# Side-chain substitutions in a minibinder against a winged helix protein

The surface covered by the binder is a stretch of helices and connecting loops, where exposed aromatic side chains lie beside polar and charged ones. It belongs to a winged helix DNA-binding protein from Bacillota, possibly a single domain of it. Every structure and binding effect described here is a computational prediction, not a measurement.

Target sequence: MDSKRYAGEQLLSAWLTLSSTLWNERVVTGMTFNEAFVCNLLTHQAKEAPDRPLTATDLCERTRLLKSQMNKVLSEMEKKGYLQRLRSDKDKRQIFLHLTDAGREAYAREHAGITAILDHLVSDIGEEKALAAADVVNEICRSLKKIDTL

Starting design, a helical minibinder of 94 residues: SLEDLILEFFEAIQDIQNNGSTKESRDAIRDLAAEIVEQSDDEEQRRFYSQAAAQHPNLPILLILGDNPEGIEIIQEAQEQFNELYEEARRRRR

Each step alters the current lead, the best design so far, and is compared with it. Substituted residues are always the binder's, and the residues they contact are the target's.

## Step 1: Q79->Y

Q79, in the binder's fifth helix, rests against R64 in a target loop. According to the prediction, the Q79->Y variant binds worse than the current lead. No reliable pose emerges. Tyrosine can stack with arginine, but its rigid ring may be too bulky here.

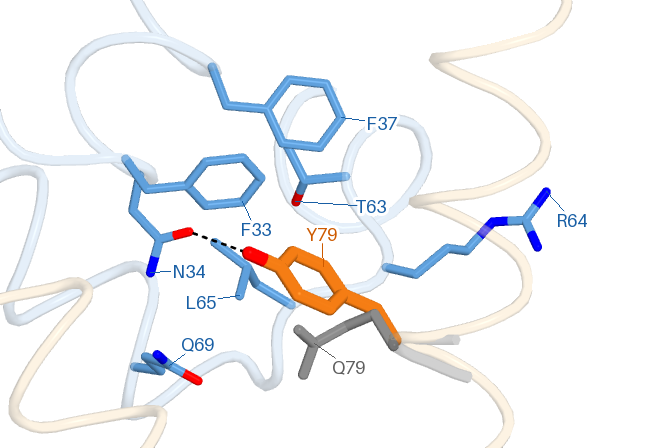
Q79->Y near target F37, T63 and R64, with the old side chain gray, the new one orange and the target's residues blue. Dashes in these pictures mark polar contacts in a single prediction; a bond that most other predictions lack is treated as absent in the text.

## Step 2: I75->D

I75, one turn earlier, lies against the ring of target F37. Versus the current lead, I75->D is probably a much weaker binder. Its placement is uncertain, but aspartate would put a charge that is costly to bury where a hydrocarbon meets an aromatic ring.

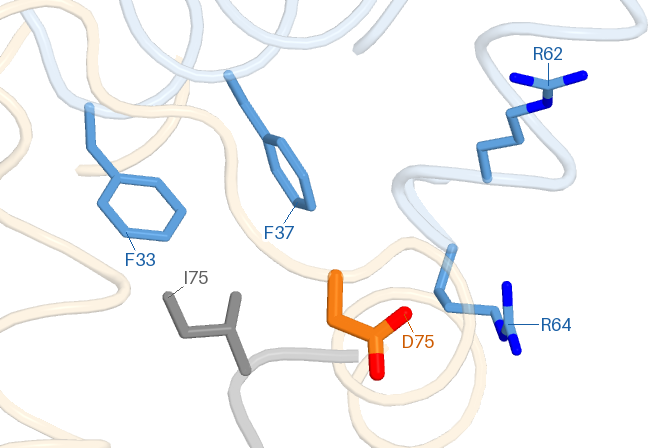
I75->D laid onto the earlier pose, with target F33, F37 and R64.

## Step 3: Q14->N/Q79->D/N83->W

Q14, in the first helix, grazes target Q69. Q79 leans on R64, and N83, in the fifth helix, hydrogen-bonds to that arginine's backbone. The model expects binding to fall sharply, and cannot place the variant with confidence. Disturbing both contacts with R64 may contribute, though the substitutions cannot be separated.

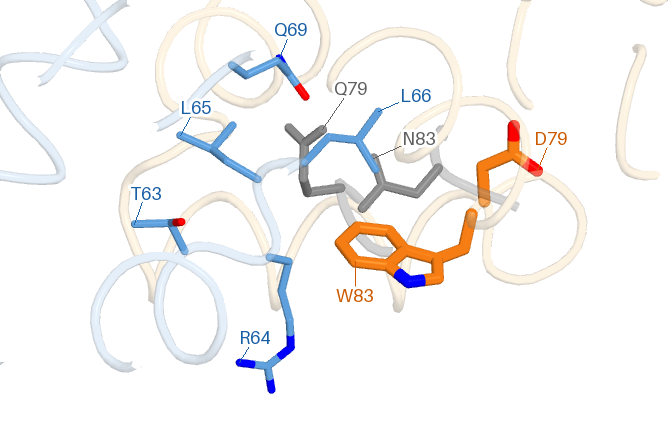
Q79->D/N83->W laid onto the earlier pose, with target R64, L65 and L66.

## Step 4: L63->F

L63, in the fourth helix, only brushes target Y107. The predicted change in binding for L63->F is a decrease. Without a dependable pose, one can only suggest that the larger ring fits poorly against the neighbouring target helices.

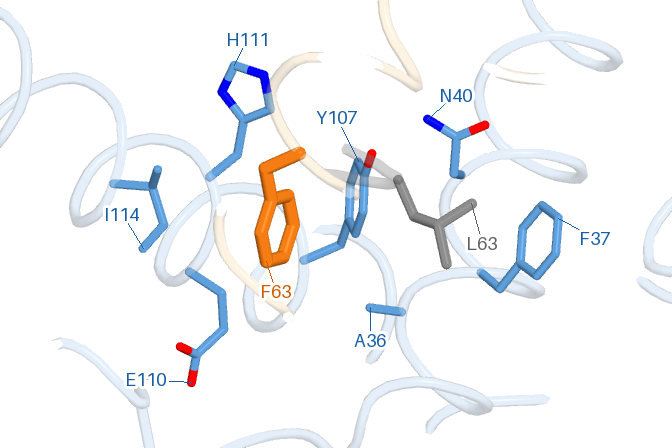
L63->F with target F37, Y107 and I114.

## Step 5: R26->V/L63->T/N83->W

R26, in the second helix, lies against target W23, while L63 skims Y107 and N83 bonds to the R64 backbone. The computed effect on binding is negative.

The binder shifts. V26 still meets W23, T63 reaches F33, A36 and F37, and W83 settles against target L65, L66 and Q69. New hydrogen bonds form to T32 and F33, but the one from binder G66 to H44 disappears. The added contacts apparently fail to repay what is given up.

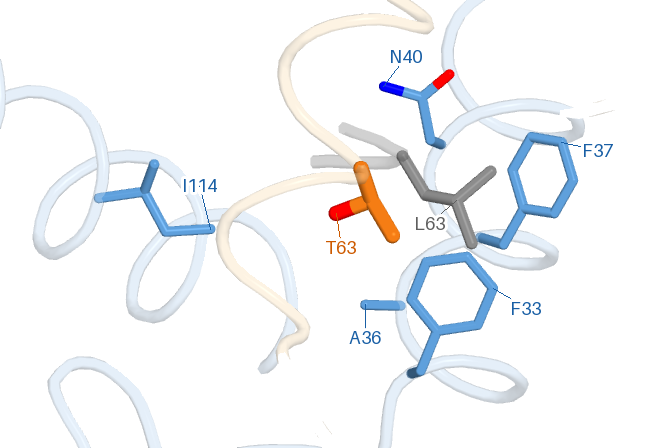
L63->T with target F33, A36 and F37.

## Step 6: Q55->E

Q55 sits in a binder loop and has no lasting contact with the target. The prediction is that Q55->E reduces binding. The pose becomes uncertain, and the contacts offer no explanation.

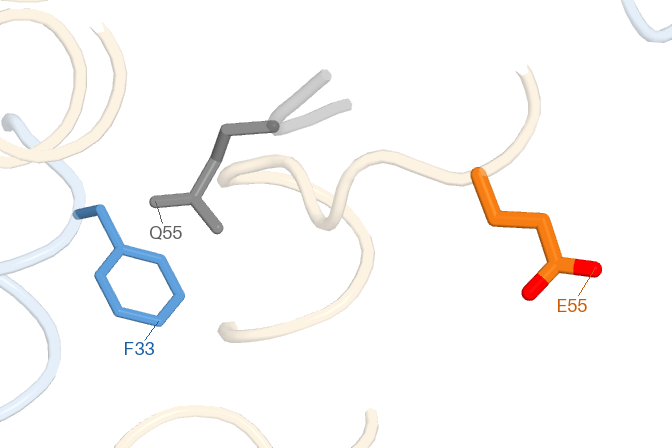
Q55->E laid onto the earlier pose, with target F33.

## Step 7: I64->Y

I64, in the fourth helix, makes a hydrophobic contact with target I114. According to the prediction, I64->Y binds far worse than the current lead. No trustworthy arrangement results, possibly because a site that suits isoleucine cannot take a long aromatic side chain.

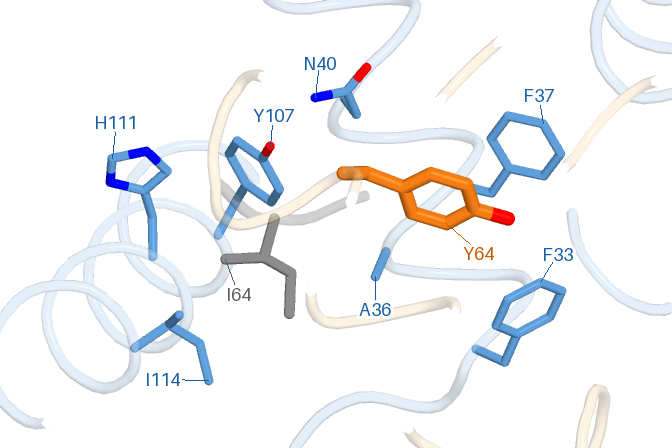
I64->Y with target F37, Y107 and I114.

## Step 8: L59->A/L63->Q/N83->S

L59, in the fourth helix, presses on target F33, L63 lightly meets Y107, and N83 bonds to the R64 backbone. Versus the current lead, this variant is probably much the weaker binder. Its pose is unresolved. Removing nonpolar surface from both leucines and shortening a hydrogen-bonding side chain could each play a part.

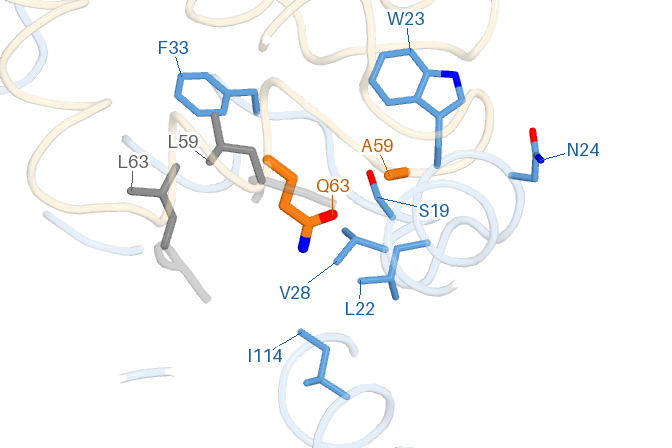
L59->A/L63->Q laid onto the earlier pose, with target W23, F33 and I114.

## Step 9: R26->K/I64->F/L65->Q

R26 contacts target W23 and I64 contacts I114, while binder L65, also in the fourth helix, has no steady partner. The model expects binding to drop steeply and finds no convincing pose. An aromatic ring at position 64 recalls step 7, but the other substitutions may share responsibility.

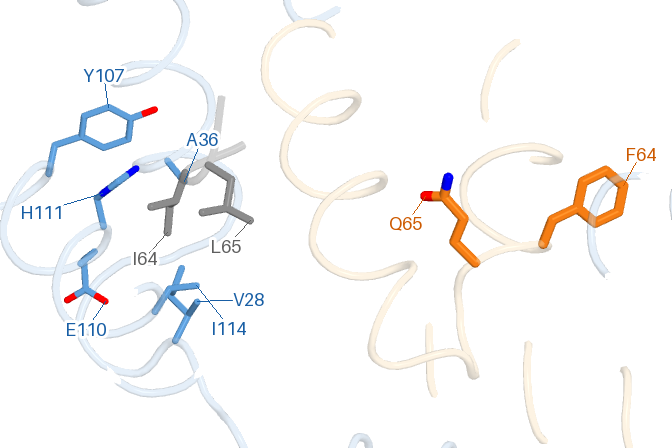
I64->F/L65->Q laid onto the earlier pose, with target Y107, H111 and I114.

## Step 10: Q79->N

This substitution shortens the amide side chain that rests on target R64. Predicted binding is essentially unchanged, so the starting design remains the current lead.

N79 keeps the R64 contact and hydrogen-bonds to the T63 backbone. As the binder shifts, its I61 gains T29 and F33, while its G66 loses H44. Position 79 seems to tolerate a compact amide better than tyrosine.

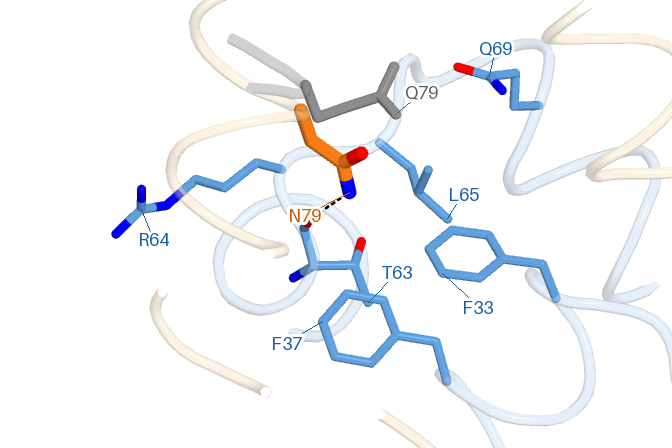
Q79->N with target T63 and R64.

## Step 11: Q14->N

Q14, with its glancing contact to target Q69, is now substituted alone. The predicted effect on binding is negative. N14 nevertheless hydrogen-bonds to Q69, and binder N19 to K72. These gains do not explain the result, and exposed hydrogen bonds often add little because water competes for them.

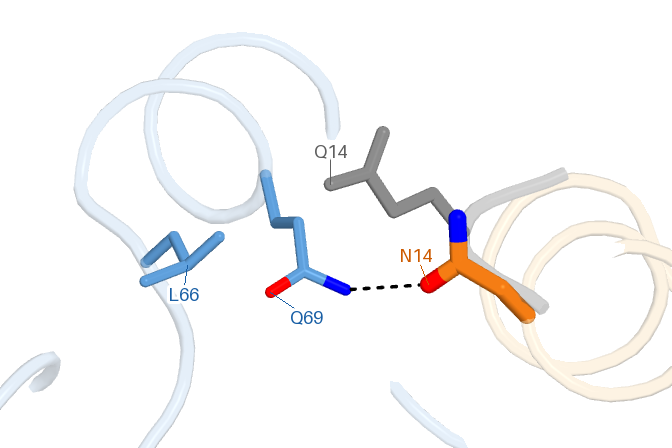
Q14->N with target L66 and Q69.

## Step 12: N18->G

N18, in the first helix, hydrogen-bonds to target N34. The prediction is that N18->G greatly enhances binding, and the variant becomes the current lead.

G18 makes only faint contact with T32, N34 and E76. Binder N19 gains a hydrogen bond to K72, but it also does so in step 11, so that bond is an unlikely explanation alone. More plausibly, glycine relieves crowding or permits a backbone shape that seats the binder better.

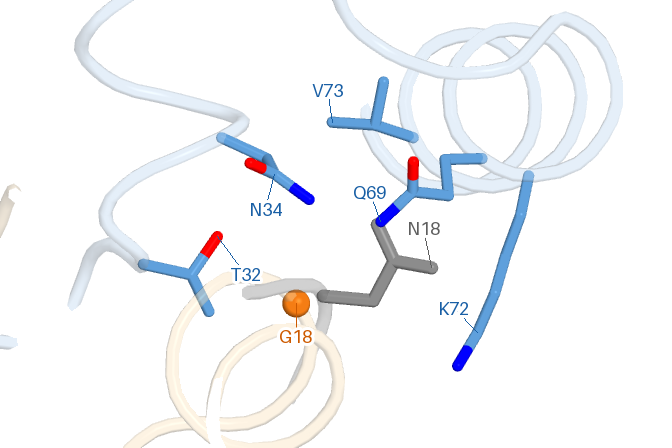
N18->G with target T32, N34 and K72.

## Step 13: A54->P/P60->F/L63->A

In the current lead, loop residue A54 has no persistent target contact. In the fourth helix, P60 just reaches target I114, and L63 now lies against Y107, E110 and I114. According to the prediction, the variant binds better, and all three substitutions are carried forward.

The pose shifts, bringing F60 against F33, while neither P54 nor A63 holds a steady contact. Binder R26 and D27 gain hydrogen bonds to W23, and K23 meets N24. Binder P57 and L62 leave F33, and L62 also leaves A36. Aromatic packing and a closer fit around W23 may both help, but no substitution can be credited alone.

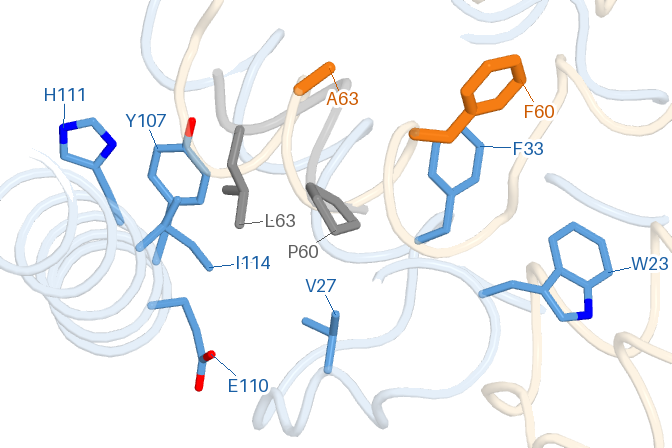
P60->F/L63->A with target F33, Y107 and I114.

## Step 14: L65->M

Binder L65 now nestles among target T29, A36, Y107, E110 and I114, with a backbone hydrogen bond to H111. Versus the current lead, L65->M is probably a far weaker binder.

M65 retains only I114. Binder D27 and R30 lose W23, although R30 finds N24. Methionine is hydrophobic too, so the pocket seems to need leucine's branched shape.

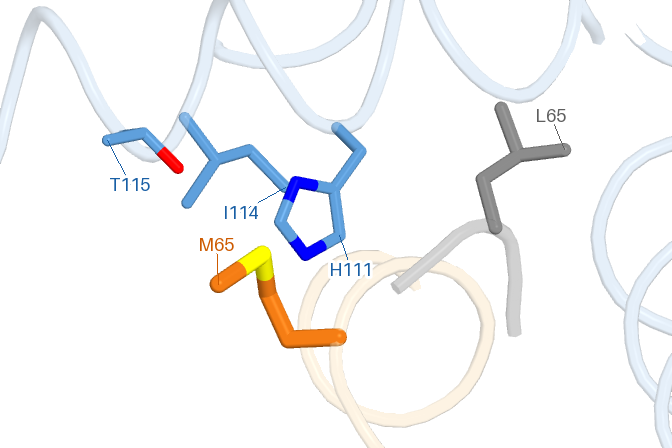
L65->M with target H111, I114 and T115, the old binder laid onto the new pose.

## Step 15: G18->I

G18 lightly touches target T32, N34 and E76. For G18->I, the model expects binding to fall substantially. I18 achieves only marginal contact with T32 and N34, and binder K23 loses N24 despite small gains elsewhere. Glycine thus outperforms both a polar and a nonpolar residue, which suggests a need for space or backbone freedom.

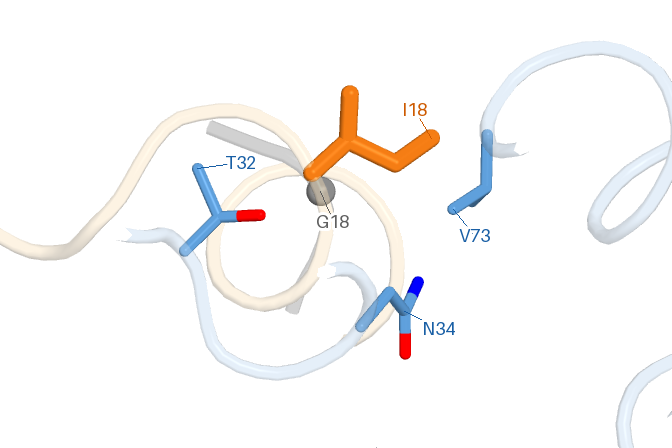
G18->I with target T32, N34 and V73.

## Step 16: L65->E

Glutamate replaces the binder leucine lodged among target T29, A36, Y107, E110 and I114. The predicted change in binding is a large decrease. E65 keeps the backbone bond to H111 but none of the packing, and binder D27 again loses W23. Like methionine, it probably fails to fill the pocket, and it also brings a negative charge near E110.

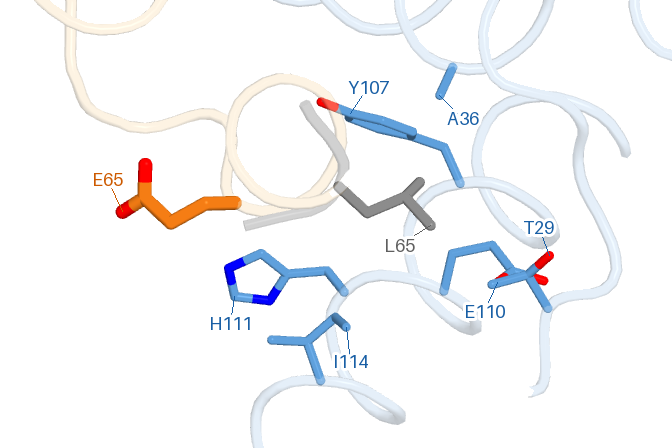
L65->E with target Y107, E110, H111 and I114.

## The resulting design

The best design is that of step 13, carrying N18->G/A54->P/P60->F/L63->A. It is predicted to bind far better than the start, through a confidently modelled interface.

Final sequence: SLEDLILEFFEAIQDIQGNGSTKESRDAIRDLAAEIVEQSDDEEQRRFYSQAAPQHPNLFILAILGDNPEGIEIIQEAQEQFNELYEEARRRRR

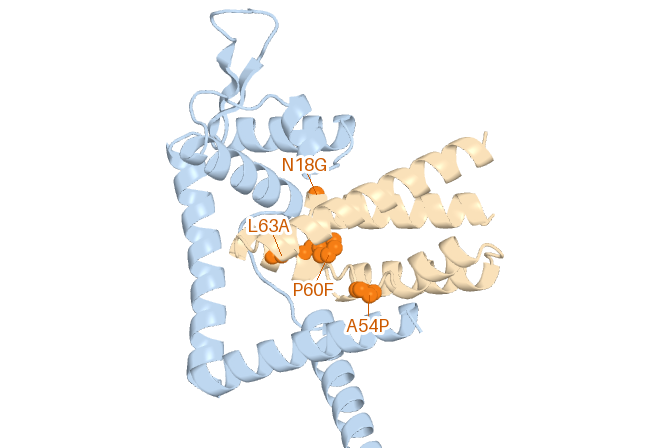
The final complex, with the target pale blue, the binder pale orange and the side chains that differ from the start as orange spheres.

## What the target asks of a binder

The predictions favor a hydrophobic centre, with binder F60, I61, I64 and I75 covering target F33, the last two also meeting F37, and leucine at position 65 filling the pocket by Y107 and I114. Around it, binder R26, D27, R30 and H56 surround target W23, D67 bonds to N40 and H44, and Q79, E80 and N83 hold R64 through packing, a salt bridge and a hydrogen bond. Several of these roles rest on modelled contacts alone.

The favored residues are glycine at binder position 18, glutamine at 14 and 55, and either amide at 79. The predictions argue against aromatic rings at 63, 64 and 79, acidic residues at 65 and 75, and even methionine at 65. Overall, they favor a close fit of shape over extra hydrogen bonds.